The target is a DinB-like domain-containing protein from Reichenbachiella.

Target sequence: MKRSELLQALTADTLQIIEEVKVFEAYEEEVLTRRSNPNKWSVVECLEHLNIADAHYLLLFDQKLPNGLVSEEVEYKSSWVGSYFVKSMKPRTDGTIPSPMRTLRKFDPEVVVHQDTLSKFLEDQHELLRYLEMCHSLDLKRIKIPSAIGRIVTFRLGDALRFLVAHNQRHVIQAKNVLRELGV

Starting minibinder sequence: SRFERGVRRIRRGLREARRELRDFERAIRRGDHRRAKRAYRAAERTLRRVIRGLDNLPGKEEHLEIAERLFSELWYLEMLAQYYYERYNVDNL

All structures and binding changes described here are computed predictions, not experimental observations.

The first design carries Phe71Met, and predicted binding improves greatly. On binder helix 3, Phe71 lies against the target's Trp80, Val81, Tyr84 and Phe85, and methionine keeps the same partners. The contacts alone do not explain the gain, though a flexible chain may fit among these aromatic rings more comfortably than another rigid ring. This becomes the working design.

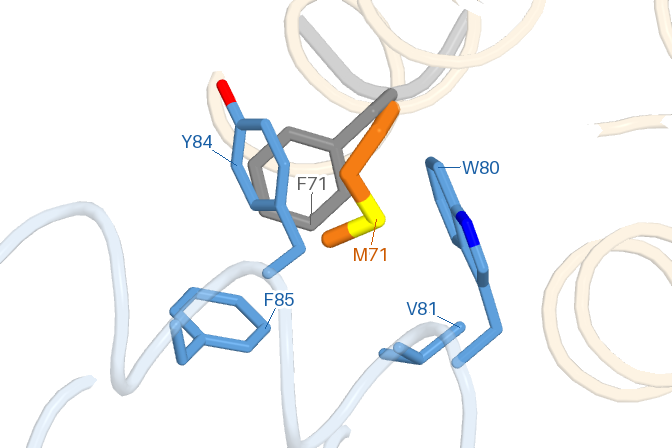
Phe71Met is shown with the old side chain in gray, the new one in orange, and target Trp80, Val81, Tyr84 and Phe85 in blue. Dashes in these pictures mark polar contacts in a single prediction; the text counts only contacts that most of the models share.

Asp55Leu, set against the working design, is predicted to bind far more weakly. Asp55, on binder helix 2, hydrogen-bonds to the backbone of target Trp80 and Val81. Leucine is similar in size but its side chain cannot make those bonds, and the binder no longer has a reliable placement on the target. Asp55 stays.

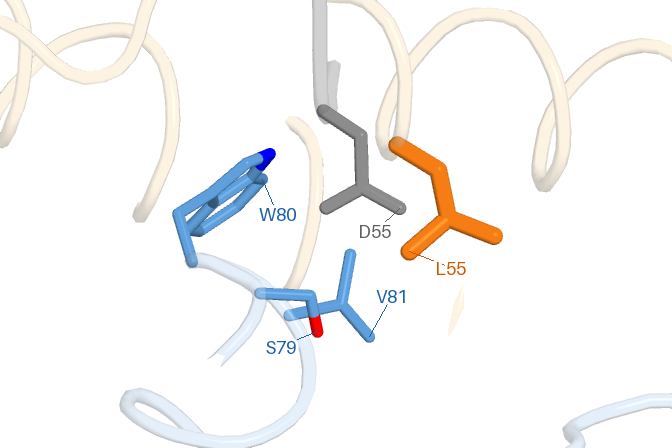
Asp55Leu is shown beside target Ser79, Trp80 and Val81.

For Asp55Ala, the prediction is much worse binding. Again the complex cannot be modelled with confidence. Since a small side chain fares as badly as a larger one, the missing backbone hydrogen bonds are a likelier cause than crowding. The edit is dropped.

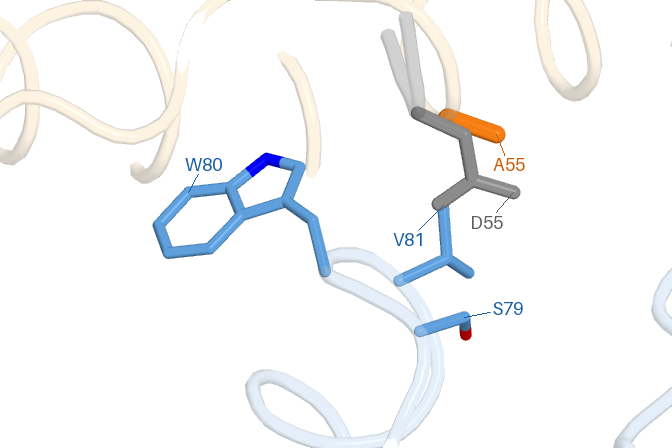
Asp55Ala is shown with target Ser79, Trp80 and Val81.

The Trp75Glu design shows essentially unchanged predicted binding. On binder helix 3, tryptophan reaches target Tyr84, Phe85, Met101 and Ile149. Glutamate still rests on Phe85 and forms a hydrogen bond to Tyr84, while binder Glu78 loses some of its hold on the target loop at Gly150 to Ile152. The new bond may offset some lost packing, but the working design keeps Trp75.

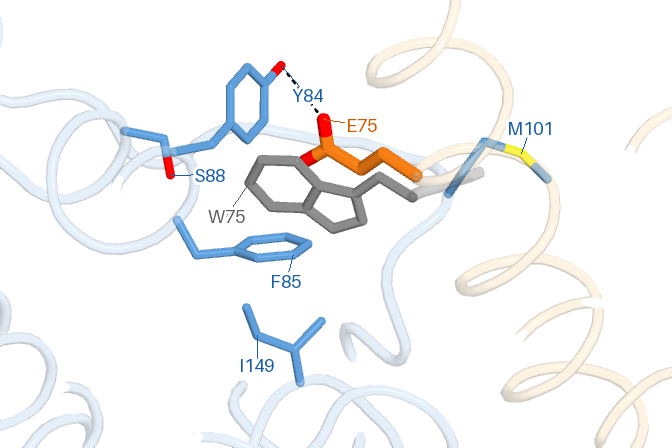
Trp75Glu is shown among target Tyr84, Phe85, Met101 and Ile149.

Predicted binding after Tyr83Trp remains comparable. Neither ring at this position on binder helix 3 makes a lasting contact with the target, so the extra aromatic surface probably has nothing to cover. The edit is not carried forward.

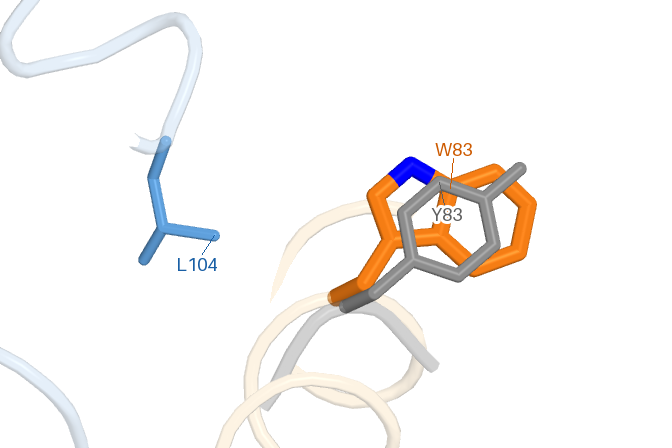
Tyr83Trp is shown with target Leu104.

With Glu68Val and Tyr85Gln together, predicted binding suffers. Both sit on binder helix 3. Glu68 touches target Trp80 and forms a salt bridge with target Lys87, whereas valine leans on target Tyr84 and offers no charge. Binder Tyr85 lies against target Arg151, which glutamine only grazes. Elsewhere, binder Asp91 gains a salt bridge to Arg151, while binder Glu78 and Gln82 lose hydrogen bonds to its backbone. Either edit could be responsible, and neither is kept.

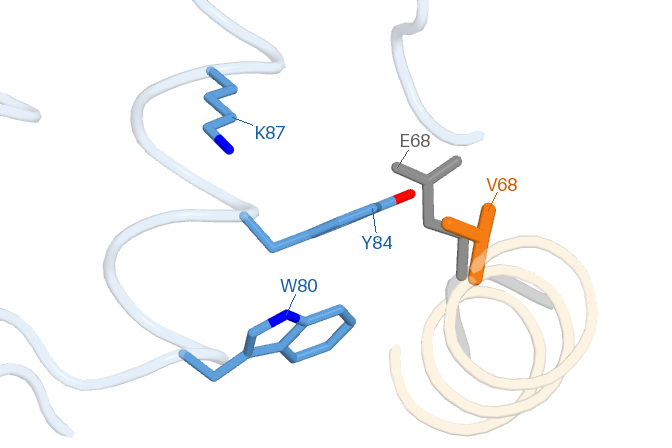
Glu68Val is shown with target Trp80, Tyr84 and Lys87.

Trp75Leu and the working design are predicted to bind about equally. Leucine retains the contact with target Phe85 but gives up target Tyr84, Met101 and Ile149. Together with the glutamate result, this suggests that tryptophan's wider reach adds little. The working design is unchanged.

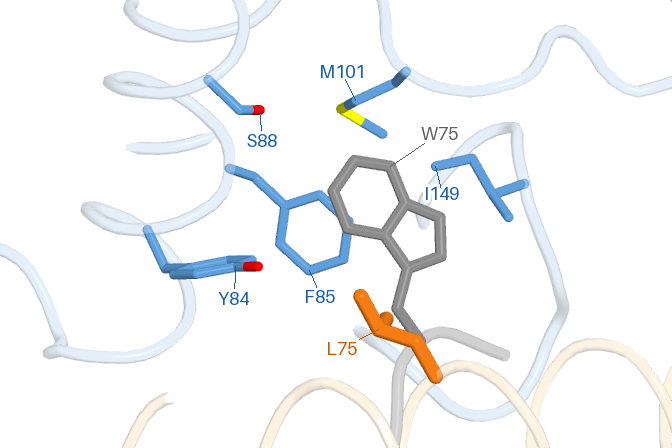
Trp75Leu is shown among target Tyr84, Phe85, Met101 and Ile149.

For Met79Glu, the prediction is no real difference in binding. Methionine on binder helix 3 meets target Ile149, while glutamate only brushes target Pro100 and Met101. When a charge can replace a hydrophobic side chain so cheaply, the position is probably peripheral and open to water. Met79 is retained.

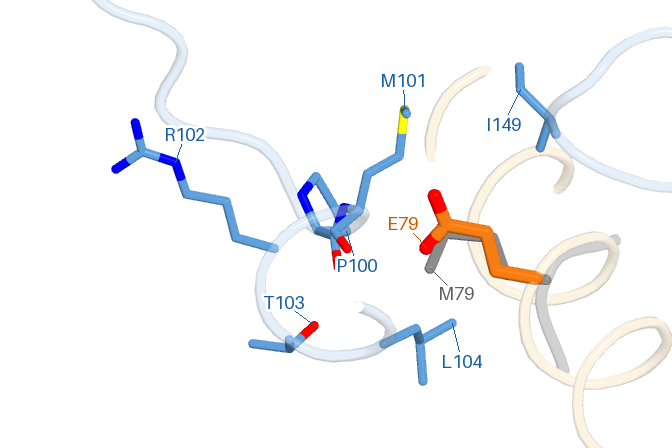
Met79Glu is shown near target Pro100, Met101, Leu104 and Ile149.

The design combining Asp55Val and Trp75Leu shows poorer predicted binding. Valine loses the hydrogen bonds to the backbone of target Trp80 and Val81 and scarcely reaches Val81. Binder Leu75 contacts target Tyr84, Phe85 and Met101, and among other shifts binder Ile51 loses touch with target Ile152 and Val153. Because Trp75Leu alone is neutral, the loss of Asp55 is the likely cause. Both edits are set aside.

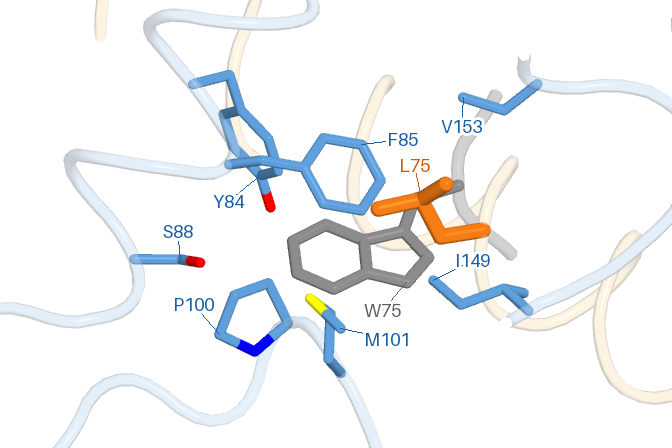
Trp75Leu is shown with target residues including Tyr84, Phe85, Met101 and Ile149.

Modelled binding deteriorates after Glu44Tyr. On binder helix 2, Glu44 forms a salt bridge with target Arg151 and rests against target Ile152. Tyrosine touches both but cannot pair charges. Binder Arg48 and Tyr85 gain hydrogen bonds to the target while binder Glu78 loses some, so several things shift, but the missing salt bridge is a plausible reason for the decline. Glu44 stays.

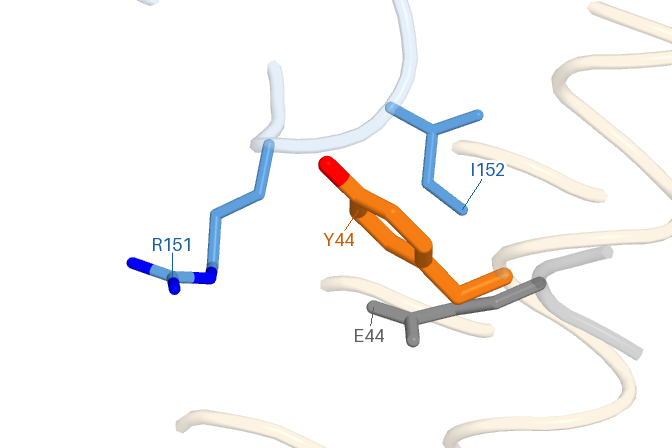
Glu44Tyr is shown beside target Arg151 and Ile152.

With Glu78Leu, predicted binding improves. Glu78, on binder helix 3, hydrogen-bonds to the target backbone from Gly150 to Val153. Leucine gives up those bonds and keeps the packing against target Ile152 and Val153, although binder Ile51 loses contact with that pair. Burying a carboxylate means stripping away its water, and the hydrogen bonds may not repay that cost beside such hydrophobic residues. Leu78 joins Met71 in the working design.

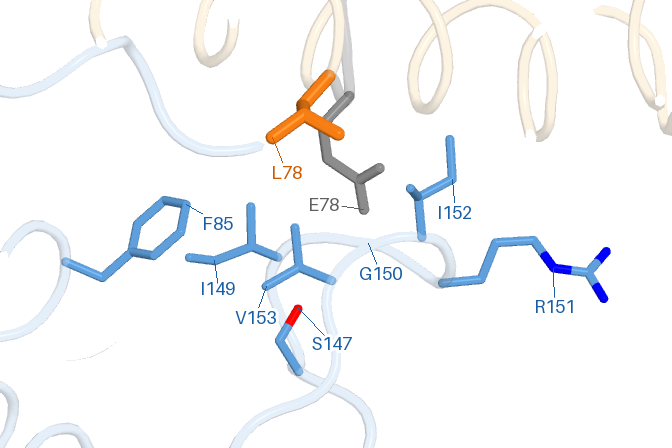
Glu78Leu is shown with target Phe85 and the target loop from Ile149 to Val153.

Trp75Phe, compared with this new working design, is equivalent in predicted binding. The smaller ring keeps target Phe85 and Met101 and loses target Ile149. Every side chain tried at binder position 75 reaches Phe85, which may be all the position needs to do. Trp75 remains.

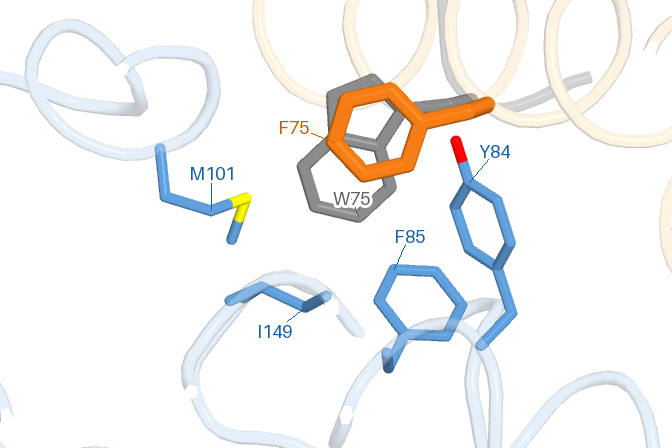
Trp75Phe is shown among target Tyr84, Phe85, Met101 and Ile149.

For Glu44Leu with Ala81Phe, the prediction is far worse binding. No dependable arrangement of the complex emerges, so the new contacts are unknown. Leucine cannot supply binder Glu44's salt bridge to target Arg151. Ala81, on binder helix 3, only skims target Ile152, and a phenyl ring there might crowd the target loop. The two effects cannot be separated, and neither edit is kept.

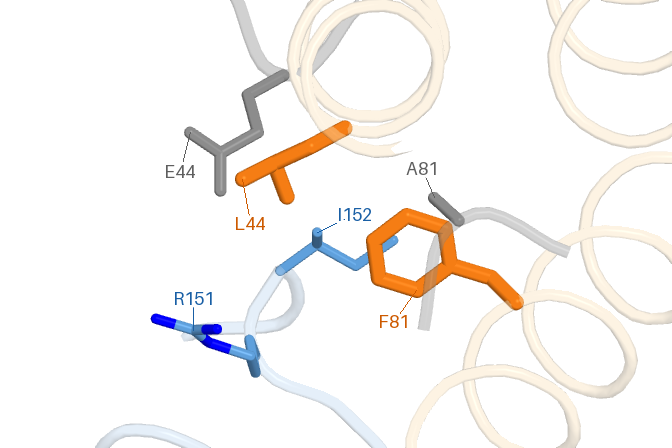
Glu44Leu and Ala81Phe are shown with target Arg151 and Ile152.

The design carrying Ser72Arg and Glu86Lys shows better predicted binding. Both edits are on binder helix 3. Ser72 has no stable target partner, and arginine makes only glancing contact with target Tyr84 and Met101. Lysine gives up Glu86's salt bridge to target Lys106 and finds no steady replacement.

These direct contacts hardly account for the gain, but the helix may sit differently. Binder Glu68, Trp75 and Met79 gain packing against target Tyr84, Met89 and Leu104, respectively, while binder Gln82 loses contact with target Leu104 and the Arg151 backbone. Both edits enter the working design, with the credit going to the pair.

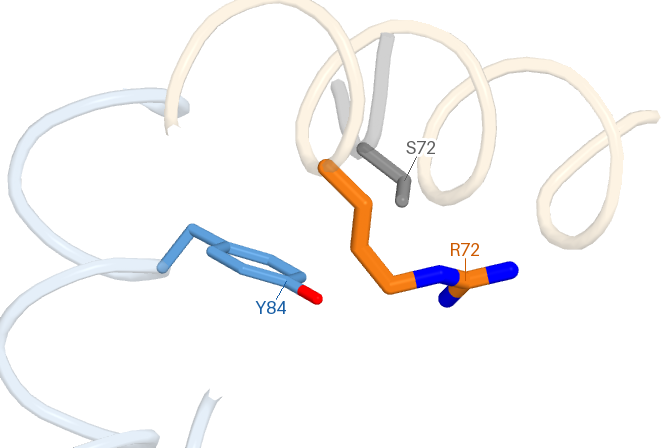
Ser72Arg is shown beside target Tyr84.

Predicted binding deteriorates after Arg72Ala. Alanine still grazes target Tyr84 but no longer reaches target Met101, and binder Trp75 loses its contact with target Pro100. Arginine therefore seems to contribute despite its light touch, perhaps by helping to position its neighbors. This does not establish whether binder Lys86 also helps. Arg72 is retained.

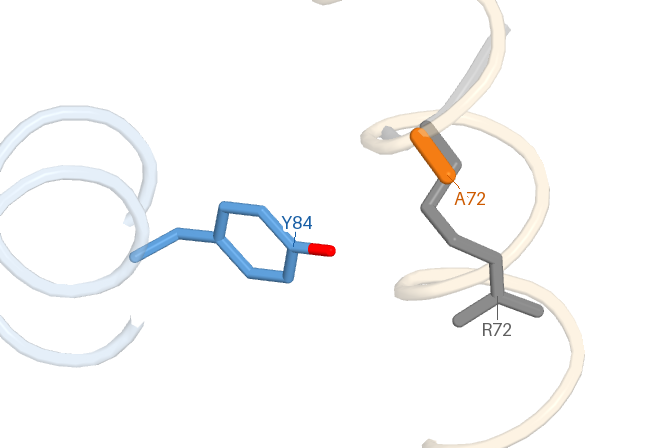
Arg72Ala is shown beside target Tyr84.

With Glu68Trp, predicted binding suffers severely. Tryptophan lies against target Trp80 and Tyr84, as glutamate does, but the salt bridge to target Lys87 disappears, and binder Leu54 loses contact with target Trp80 and Val81. Both designs that replace Glu68 do worse, which suggests that its charge matters, and the bulky ring may also disturb the nearby packing. The edit is dropped.

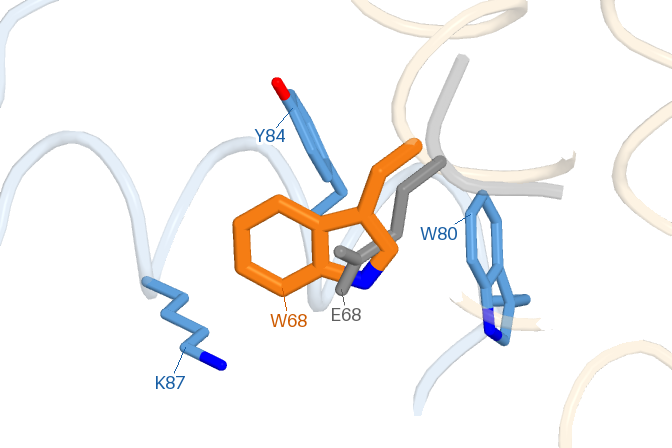
Glu68Trp is shown with target Trp80, Tyr84 and Lys87.

The best design overall carries Phe71Met, Ser72Arg, Glu78Leu and Glu86Lys. It is predicted to bind far better than the start, and its interface is modelled with confidence.

Final sequence: SRFERGVRRIRRGLREARRELRDFERAIRRGDHRRAKRAYRAAERTLRRVIRGLDNLPGKEEHLEIAERLMRELWYLLMLAQYYYKRYNVDNL

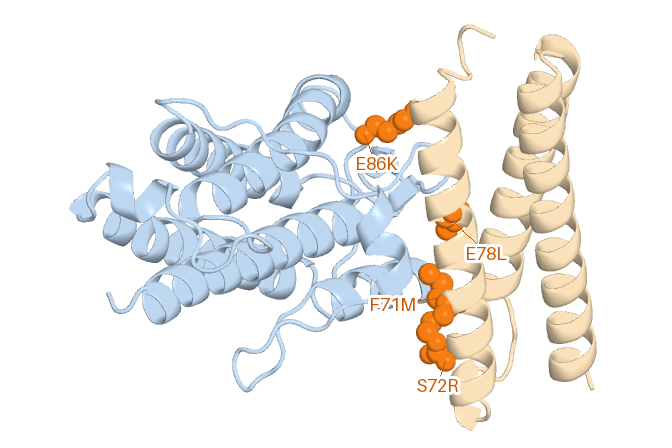
The whole final complex is shown with the target in pale blue, the binder in pale orange, and the side chains that differ from the start as orange spheres.

The predictions favor a binder that covers two hydrophobic patches on this target with nonaromatic, nonpolar side chains. Methionine at binder position 71 suits the helical patch of target Trp80, Val81, Tyr84 and Phe85, and leucine at binder position 78 suits target Ile152 and Val153 in the loop. Around these patches, the predictions favor acidic binder residues with specific partners: Asp55 for the backbone of target Trp80 and Val81, Glu68 for target Lys87, and Glu44 for target Arg151. Arginine is also preferred over alanine at binder position 72.

Binder positions 75, 79 and 83 tolerate the edits tried, and the separate value of Lys86 is unresolved. What the predictions disfavor is trading Glu44, Asp55 or Glu68 for hydrophobic or aromatic side chains, or keeping glutamate at position 78 simply because it makes hydrogen bonds.